Designing a nanobody against a bacterial DUF309 domain-containing protein

The target, a bacterial DUF309 domain-containing protein: MHILIPSALQRFVDLFNRAAYWESHEVLERPWRTGRSDFYKGLILYASAWVHVQRGNPRGIAAQLRKAERQLEAFRPAYLGVDVDALLAHAAVALQTVLEHEGAAWHKWEAVLPAPRLELRAERIRGNEAELAEGE

The starting nanobody, numbered sequentially along the chain: QVQLVESGGGLVQAGGSLRLSCAASGSIIDPLLMGWYRQAPGKQRELVATINNRGGTDYADSVKGRFTISRDNAKNTVYLQMNSLKPEDTAVYYCRHLILSGSRVSTYWGQGTQVTVSS

Predicted structure:
Amino acid sequence: MHILIPSALQRFVDLFNRAAYWESHEVLERPWRTGRSDFYKGLILYASAWVHVQRGNPRGIAAQLRKAERQLEAFRPAYLGVDVDALLAHAAVALQTVLEHEGAAWHKWEAVLPAPRLELRAERIRGNEAELAEGE
Amino acid sequence: QVQLVESGGGLVQAGGSLRLSCAASGSIIDPLLMGWYRQAPGKQRELVATINNRGGTDYADSVKGRFTISRDNAKNTVYLQMNSLKPEDTAVYYCRHLILSGSRVSTYWGQGTQVTVSS
Repeated sequence: MHILIPSALQRFVDLFNRAAYWESHEVLERPWRTGRSDFYKGLILYASAWVHVQRGNPRGIAAQLRKAERQLEAFRPAYLGVDVDALLAHAAVALQTVLEHEGAAWHKWEAVLPAPRLELRAERIRGNEAELAEGE
Repeated sequence: QVQLVESGGGLVQAGGSLRLSCAASGSIIDPLLMGWYRQAPGKQRELVATINNRGGTDYADSVKGRFTISRDNAKNTVYLQMNSLKPEDTAVYYCRHLILSGSRVSTYWGQGTQVTVSS
């Protein structure tokens, strides 16, 4: 029996990987509210950090990365097909880089930080998480 | 293991050009962030140019308009094209890669290549 990846999560990852972070954030908001998913809340926080990157707000970048790290810690090593360990390793590098460059006059934060990438893999899906529904 | 090998340094007269290369060897996973740093005698190492895993670039103010960072994915090589060189550009130039391997991010440095700009 194949465990289906939720359609909202699939669309989130597609948008996120195209640097459409604001749109990816929006895709998960309704499923997060209706399903009360702490995991989706963590992904929303993570995406919002990258919105702040695009807007050049380093304090916002750092704040949202810290919130995402705290929220996603419980979902290690992987959850709903997402490699959470890799996500959090990348987030830690991004946070360290923001803090190291906070006083510098860099204008293209997207170029100074490594761009994130998410992968969905079926072997990382556990239980009945595929029943999380968009817009219940 | 990842090894970074710089080449293309040397002696050049002011106003001249050099192209530095940083070839990565081994089975490379897509690097997160690549950059060129330089260290002049008696000075701290400084970031000169950076390119991320989506091709976004930025430069130190001292080199904007003269230096261009690029990459060639087929050759696993990052370049620094240095035009209109000045004696102040004299330094050892190092490339750096940040690489995600499994769940760990590792930093790799080349051994450096000397660039000397004579007046």

All structures and binding changes here were computed predictions, not measurements.

1. The first mutant changed the binder's Asn53 to Trp in CDR2. The starting design had no reliable pose, so Asn53 had no assignable contacts. Predicted affinity fell. The mutant could not be placed confidently either, leaving no structural explanation.

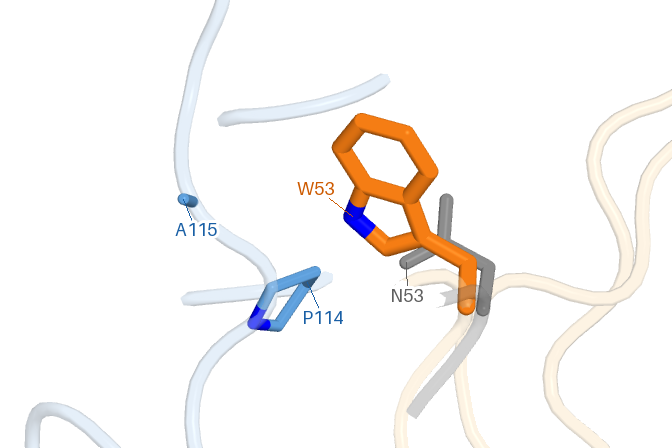
Asn53 to Trp near target Pro114 and Ala115, with the old binder laid onto the new pose, the old side chain gray, the new one orange and target residues blue. Each close-up shows one of several predicted models, with close polar atoms joined by dashes; only those that persist from model to model count as bonds in the text.

2. Also in CDR2 of the starting design, Thr50 to Arg replaced a small residue of unknown contacts with a long cation. This was predicted to impair binding. The pose remained uncertain, and so did the cause.

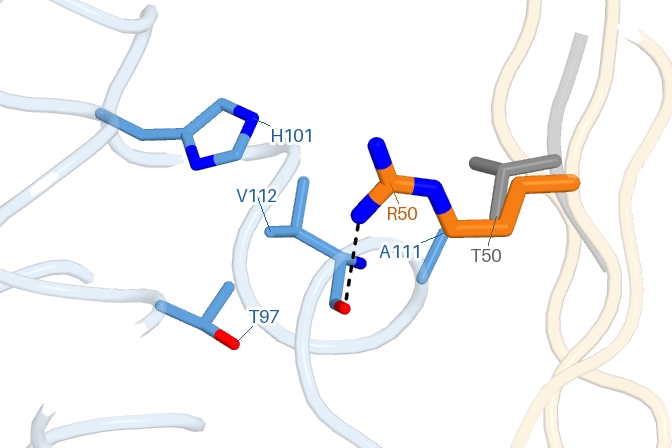
Thr50 to Arg, with target Thr97, His101, Ala111 and Val112.

3. Ile51 to Leu shifted a methyl branch in CDR2, again with no dependable contacts beforehand. Predicted affinity rose, and this mutant became the incumbent. The nanobody now had a defined pose, yet Leu51 made no consistent contact with the target. It may have acted indirectly, by adjusting how CDR2 sat.

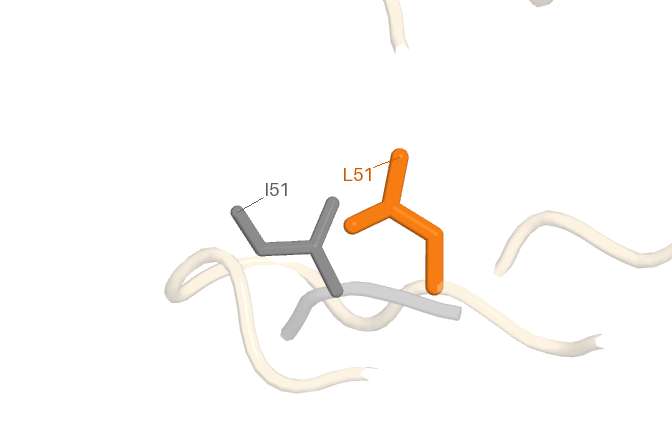
Ile51 to Leu, with no target residue close enough to be drawn.

4. On the Leu51 background, Leu33 to His in CDR1 was paired with Thr107 to Ile in CDR3. Leu33 had rested against target Val112 and Pro114, while Thr107 had no regular partner. Predicted affinity fell sharply, and the pose became unreliable. Either mutation, or their combination, could have been responsible.

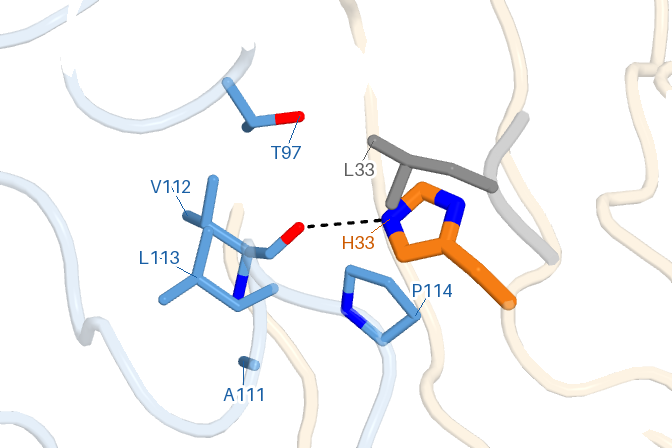
Leu33 to His, with target Thr97 and Ala111 through Pro114.

5. Asn53 to His in CDR2 came with Arg96 to Tyr in CDR3. Asn53 had lain against target Pro114 and Ala115, hydrogen bonding to the latter's backbone, and Arg96 had formed a salt bridge with target Glu100. The pair was predicted to impair binding severely. No dependable pose survived, perhaps because those polar interactions had helped locate the binder.

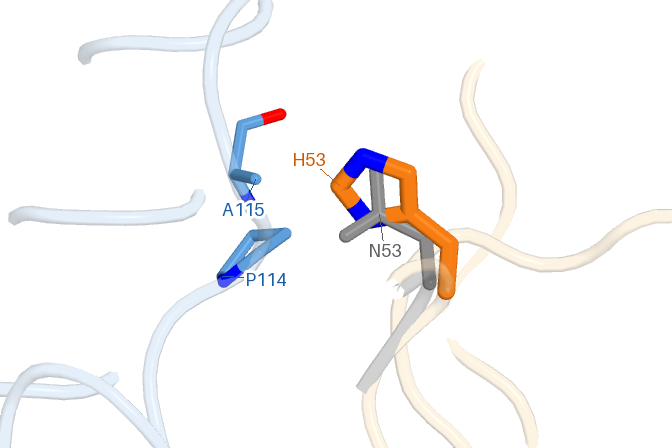
Asn53 to His, laid onto the incumbent's pose beside target Pro114 and Ala115.

6. Thr50 to Gln in CDR2 and Ser103 to Arg in CDR3 enlarged residues that had touched target Val112 and Asp85, respectively. Predicted affinity dropped steeply, and the binder's placement became uncertain. Arginine might have complemented the aspartate, but one or both longer side chains may have lacked room.

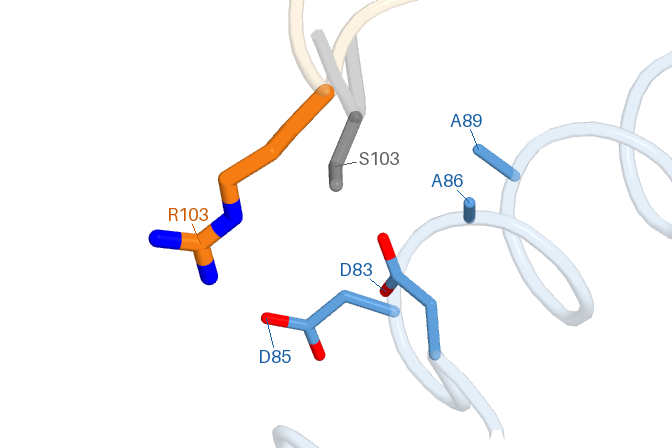
Ser103 to Arg, laid onto the incumbent's pose near target Asp83, Asp85, Ala86 and Ala89.

7. Asn53 to Tyr, alone, replaced the amide that sat against target Pro114 and bonded to the Ala115 backbone. It was predicted to impair binding greatly, and no clear pose remained. Taken with the tryptophan and histidine mutants, this suggested that rings fitted poorly beside this target loop.

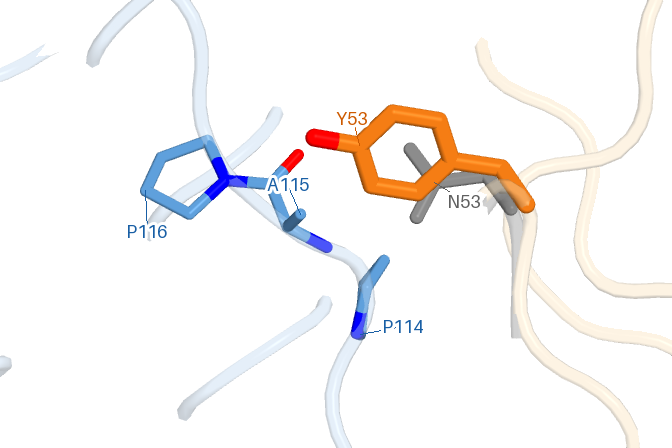
Asn53 to Tyr, laid onto the incumbent's pose beside target Pro114, Ala115 and Pro116.

8. Leu33 to His returned, now with Gly56 to Ile in CDR2. Leu33 had contacted target Val112 and Pro114, whereas Gly56 only grazed Ala111. Predicted affinity rose, and both mutations joined the incumbent. His33 kept the Pro114 contact and hydrogen bonded to the target backbone at Ala111 and Val112, which leucine's side chain cannot do. Ile56 lay against target Lys108 and Glu110. Elsewhere, binder Thr50 gained packing with Ala111, and binder Leu98 with Pro114. Both mutations plausibly contributed, though neither was isolated. Histidine was evidently acceptable here, so mutant 4 may have suffered from Ile107 or from lacking Ile56.

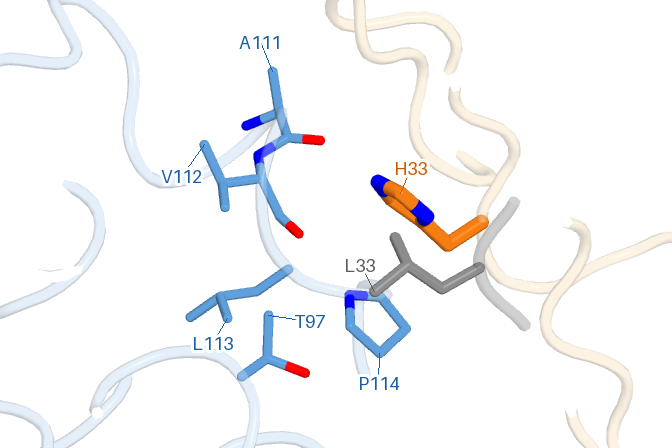
Leu33 to His beside target Thr97, Ala111, Val112, Leu113 and Pro114.

9. Asn53 to Glu was combined with Leu98 to Phe in CDR3. Asn53 had touched target Ala115 and bonded to its backbone, and Leu98 had contacted target Val93 and Pro114. The combination was predicted to improve binding and became the incumbent. Glu53 only brushed Ala115, while Phe98 kept both hydrophobic partners, probably covering them more fully with its ring. Salt bridges appeared from binder Arg54 to target Glu110 and from binder Arg104 to target Asp83, and binder Val105 reached target His90. In exchange, binder Arg54, Ile56 and Ser103 lost their packing against Ala115, Ala111 and Ala86, respectively.

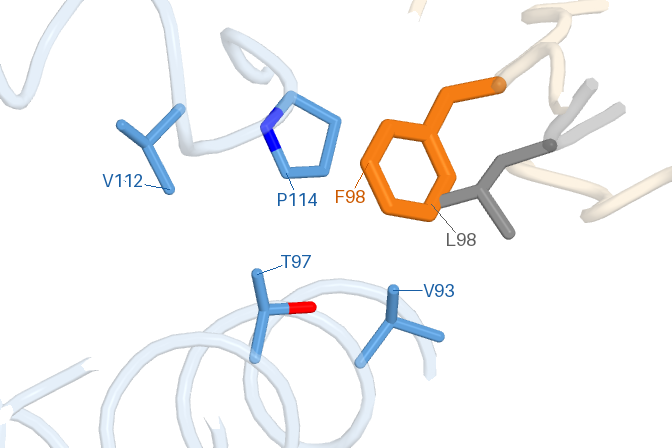
Leu98 to Phe, with target Val93, Thr97, Val112 and Pro114.

10. Glu53 to Asn reverted a residue that scarcely reached target Ala115. Predicted affinity fell sharply. Asn53 was just as marginal and did not recover its backbone bond. Binder Ile56 regained target Ala111, but binder Asn52 lost it, and the Arg104 bridge to target Asp83 disappeared. Glutamate therefore mattered in a way its own contacts did not explain, possibly through charge or loop positioning.

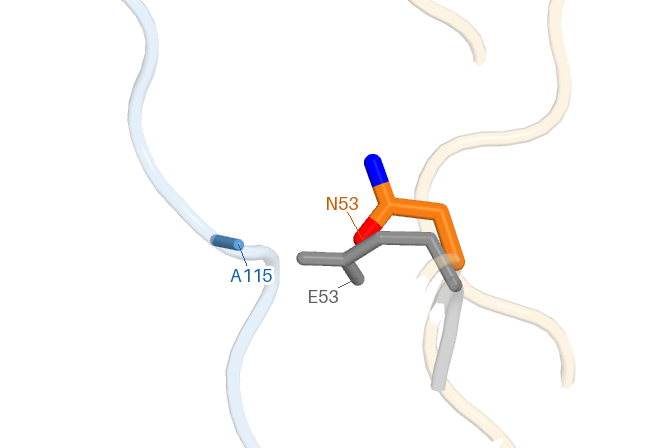
Glu53 to Asn beside target Ala115.

11. Thr57 to Ile in CDR2 accompanied Phe98 to Ile. Thr57 had skimmed target Lys108 and Ala111, and Phe98 had spanned Val93 and Pro114. A large fall in predicted affinity followed. Ile57 stayed peripheral, and Ile98 kept only Pro114. Binder Val105 also left Val93, and framework Tyr37 lost its hold on target His101. The shorter reach at position 98 seemed the likelier cause.

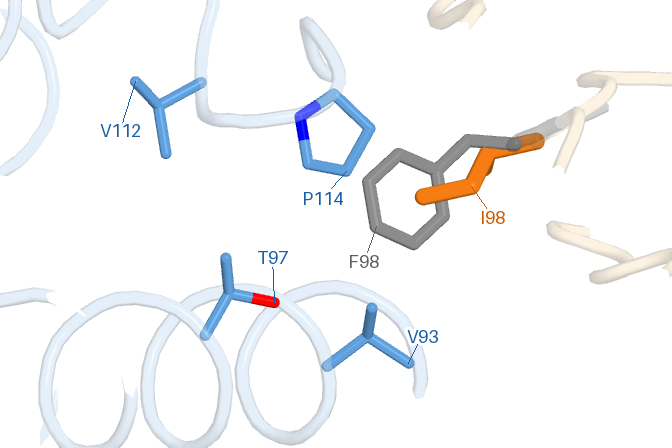
Phe98 to Ile, with target Val93, Thr97, Val112 and Pro114.

12. Glu53 to Asn and Thr57 to Ile altered residues with only glancing contacts, the former to target Ala115 and the latter to Lys108 and Ala111. Together they were predicted to impair binding. Both replacements stayed at the margin, but the salt bridges to target Glu110 and Asp83 vanished, consistent with an indirect role for Glu53.

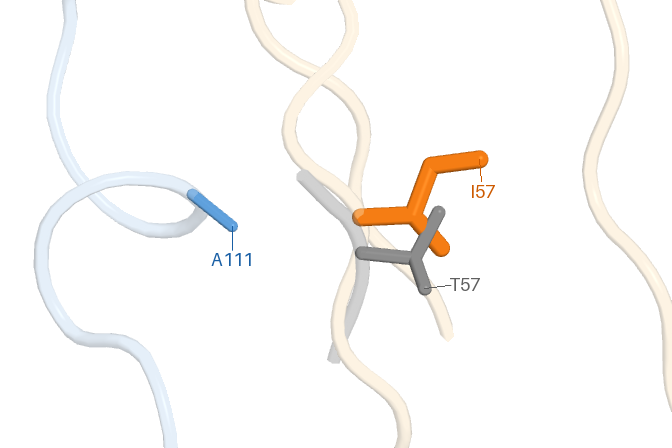
Thr57 to Ile beside target Ala111.

13. Phe98 to Ile, by itself, removed the ring lying across target Val93 and Pro114. Predicted affinity dropped heavily. Ile98 again missed Val93, while binder Asn52 lost Ala111 and binder Arg104 lost its bridge to Asp83. This mutation was enough to produce a loss like that of mutant 11, probably because a short, branched side chain could not span the patch.

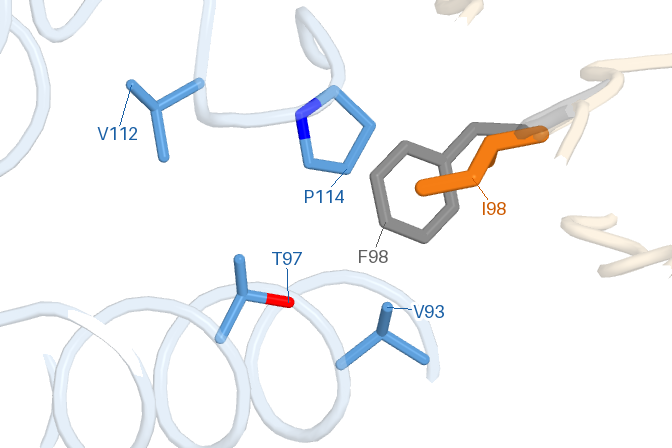
Phe98 to Ile near target Val93, Thr97, Val112 and Pro114.

14. Phe98 to Leu was paired with Gly102 to Gln, also in CDR3. Phe98 had covered target Val93 and Pro114, and Gly102 had lightly touched Arg117 and Glu119. The mutant was predicted to impair binding severely. Leu98 held only Pro114, and Gln102 found no lasting partner. The bridges to target Glu110 and Asp83 were lost, and new contacts, including a bond from binder Arg54 to the target's Asn17 backbone, apparently did not compensate. Losing glycine's flexibility may have added to the cost of losing the ring.

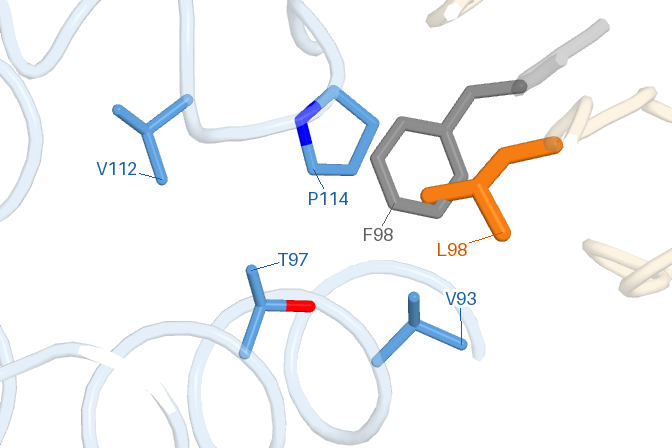
Phe98 to Leu, with target Val93, Thr97, Val112 and Pro114.

15. Phe98 to Ile was next combined with Thr107 to Ile. Thr107 had just grazed target Val93, which Phe98 contacted along with Pro114. Predicted affinity fell far below the incumbent's. Ile107 did settle against Val93, while Ile98 retained only Pro114. Reaching the valine from another position was apparently no substitute for a ring across both.

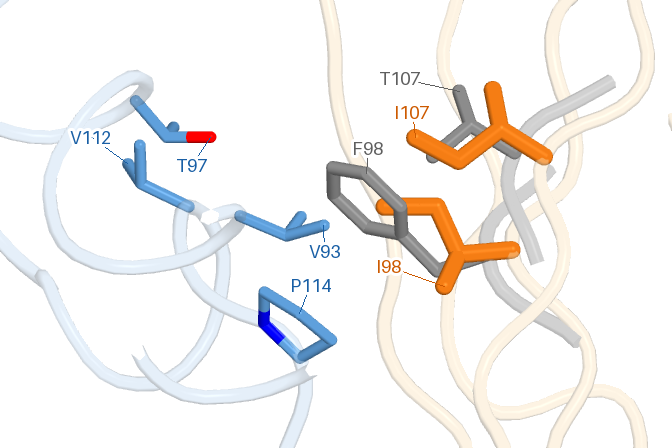
Phe98 to Ile and Thr107 to Ile, with target Val93, Thr97, Val112 and Pro114.

16. Asp30 to Arg in CDR1 came with Arg104 to Thr in CDR3. Asp30 had no persistent contact, whereas Arg104 had paired with target Asp83 and leaned on Ala86. These mutations were predicted to impair binding. Arg30 found no partner, and Thr104 merely brushed Ala86. The missing salt bridge was the simplest explanation, although the charge reversal at position 30 could have contributed.

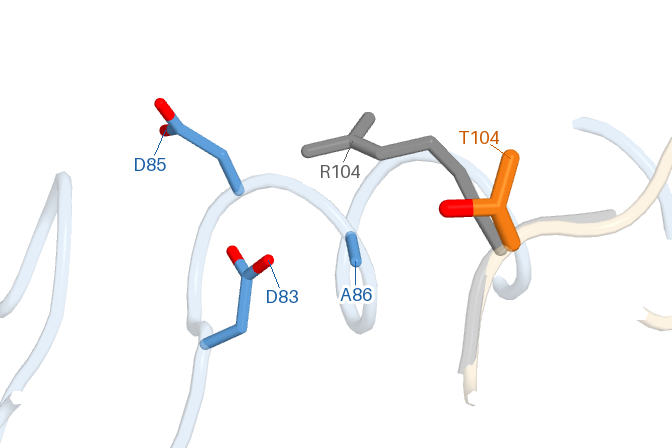
Arg104 to Thr, with target Asp83, Asp85 and Ala86.

17. Thr57 to Ile, alone, changed the residue skirting target Lys108 and Ala111. Predicted affinity was essentially unchanged, and the incumbent stayed. Ile57 made the same faint contacts. Binder Arg54 lost its bridge to target Glu110, perhaps offset by binder Asp30 pairing with target Arg117 and binder Ile56 regaining Ala111. Ile57 had probably been a bystander in mutants 11 and 12.

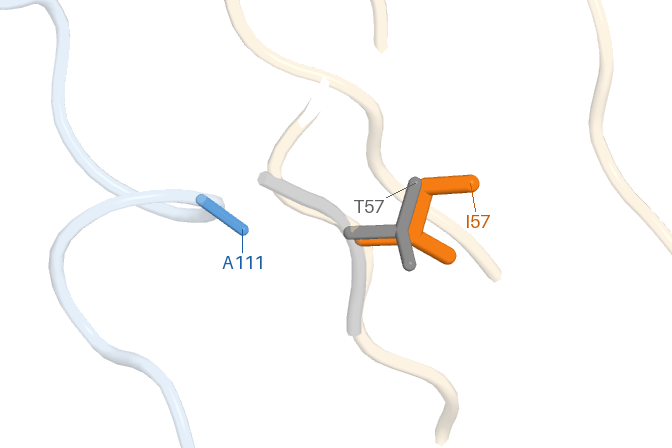
Thr57 to Ile near target Ala111.

18. Phe98 to Met put a flexible hydrophobic chain in place of the ring on target Val93 and Pro114. Predicted affinity fell steeply. Met98 touched only Pro114, binder Val105 lost Val93, and the bridge to target Asp83 broke. Binder Leu32 gained target Ala115 and binder Ser103 bonded to the Arg117 backbone, but these did not suffice. Position 98 seemed to need aromatic size and shape as well as hydrophobicity.

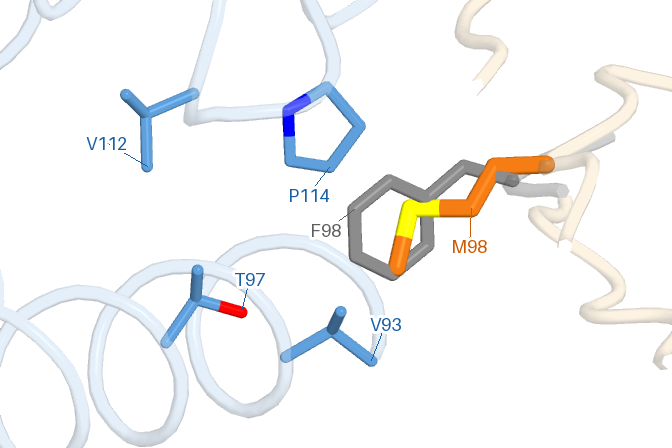
Phe98 to Met, with target Val93, Thr97, Val112 and Pro114.

The best design was mutant 9, carrying Leu33 to His, Ile51 to Leu, Asn53 to Glu, Gly56 to Ile and Leu98 to Phe. Its predicted affinity was far above the starting design's, and its interface was confidently modelled.

Its sequence: QVQLVESGGGLVQAGGSLRLSCAASGSIIDPLHMGWYRQAPGKQRELVATLNERGITDYADSVKGRFTISRDNAKNTVYLQMNSLKPEDTAVYYCRHFILSGSRVSTYWGQGTQVTVSS

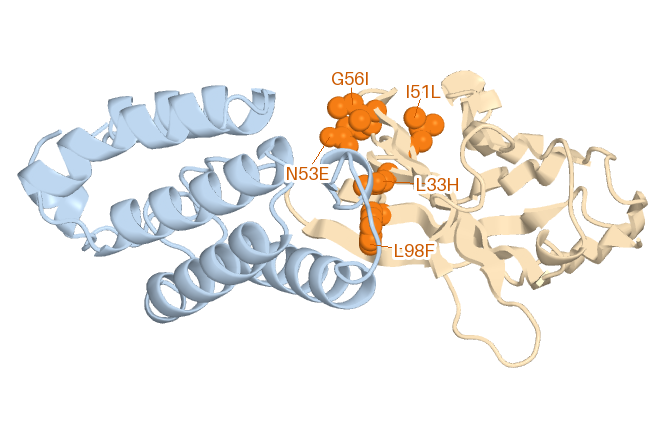
The final complex, with the target pale blue, the binder pale orange and side chains that differ from the start as orange spheres.

The predictions favored a binder that gripped both the target loop from Trp106 to Arg117 and the neighboring helix. Binder position 98 did best with phenylalanine, spanning target Val93 and Pro114, with binder Val105 alongside on His90 and Val93. The loop's backbone suited polar side chains: in the final model, binder His33 bonded to Ala111 and Leu113, Thr50 to Ala111, Asn52 to Glu110, and Asp58 to His107 and Lys108. Binder Ile56 added packing against Lys108 and Glu110, while framework Tyr37 and Leu47, never varied, met target His101.

Among the charges, the predictions favored keeping binder Arg104 opposite target Asp83, whereas the Arg54 bridge to Glu110 appeared replaceable. They also favored binder Leu51 and Glu53, despite little direct contact. They argued against rings at position 53 and aliphatic or methionine replacements for Phe98. Long side chains at position 50 also fared poorly, and mutants that replaced Arg96 or Ser103 did too, although those two positions were never tested alone.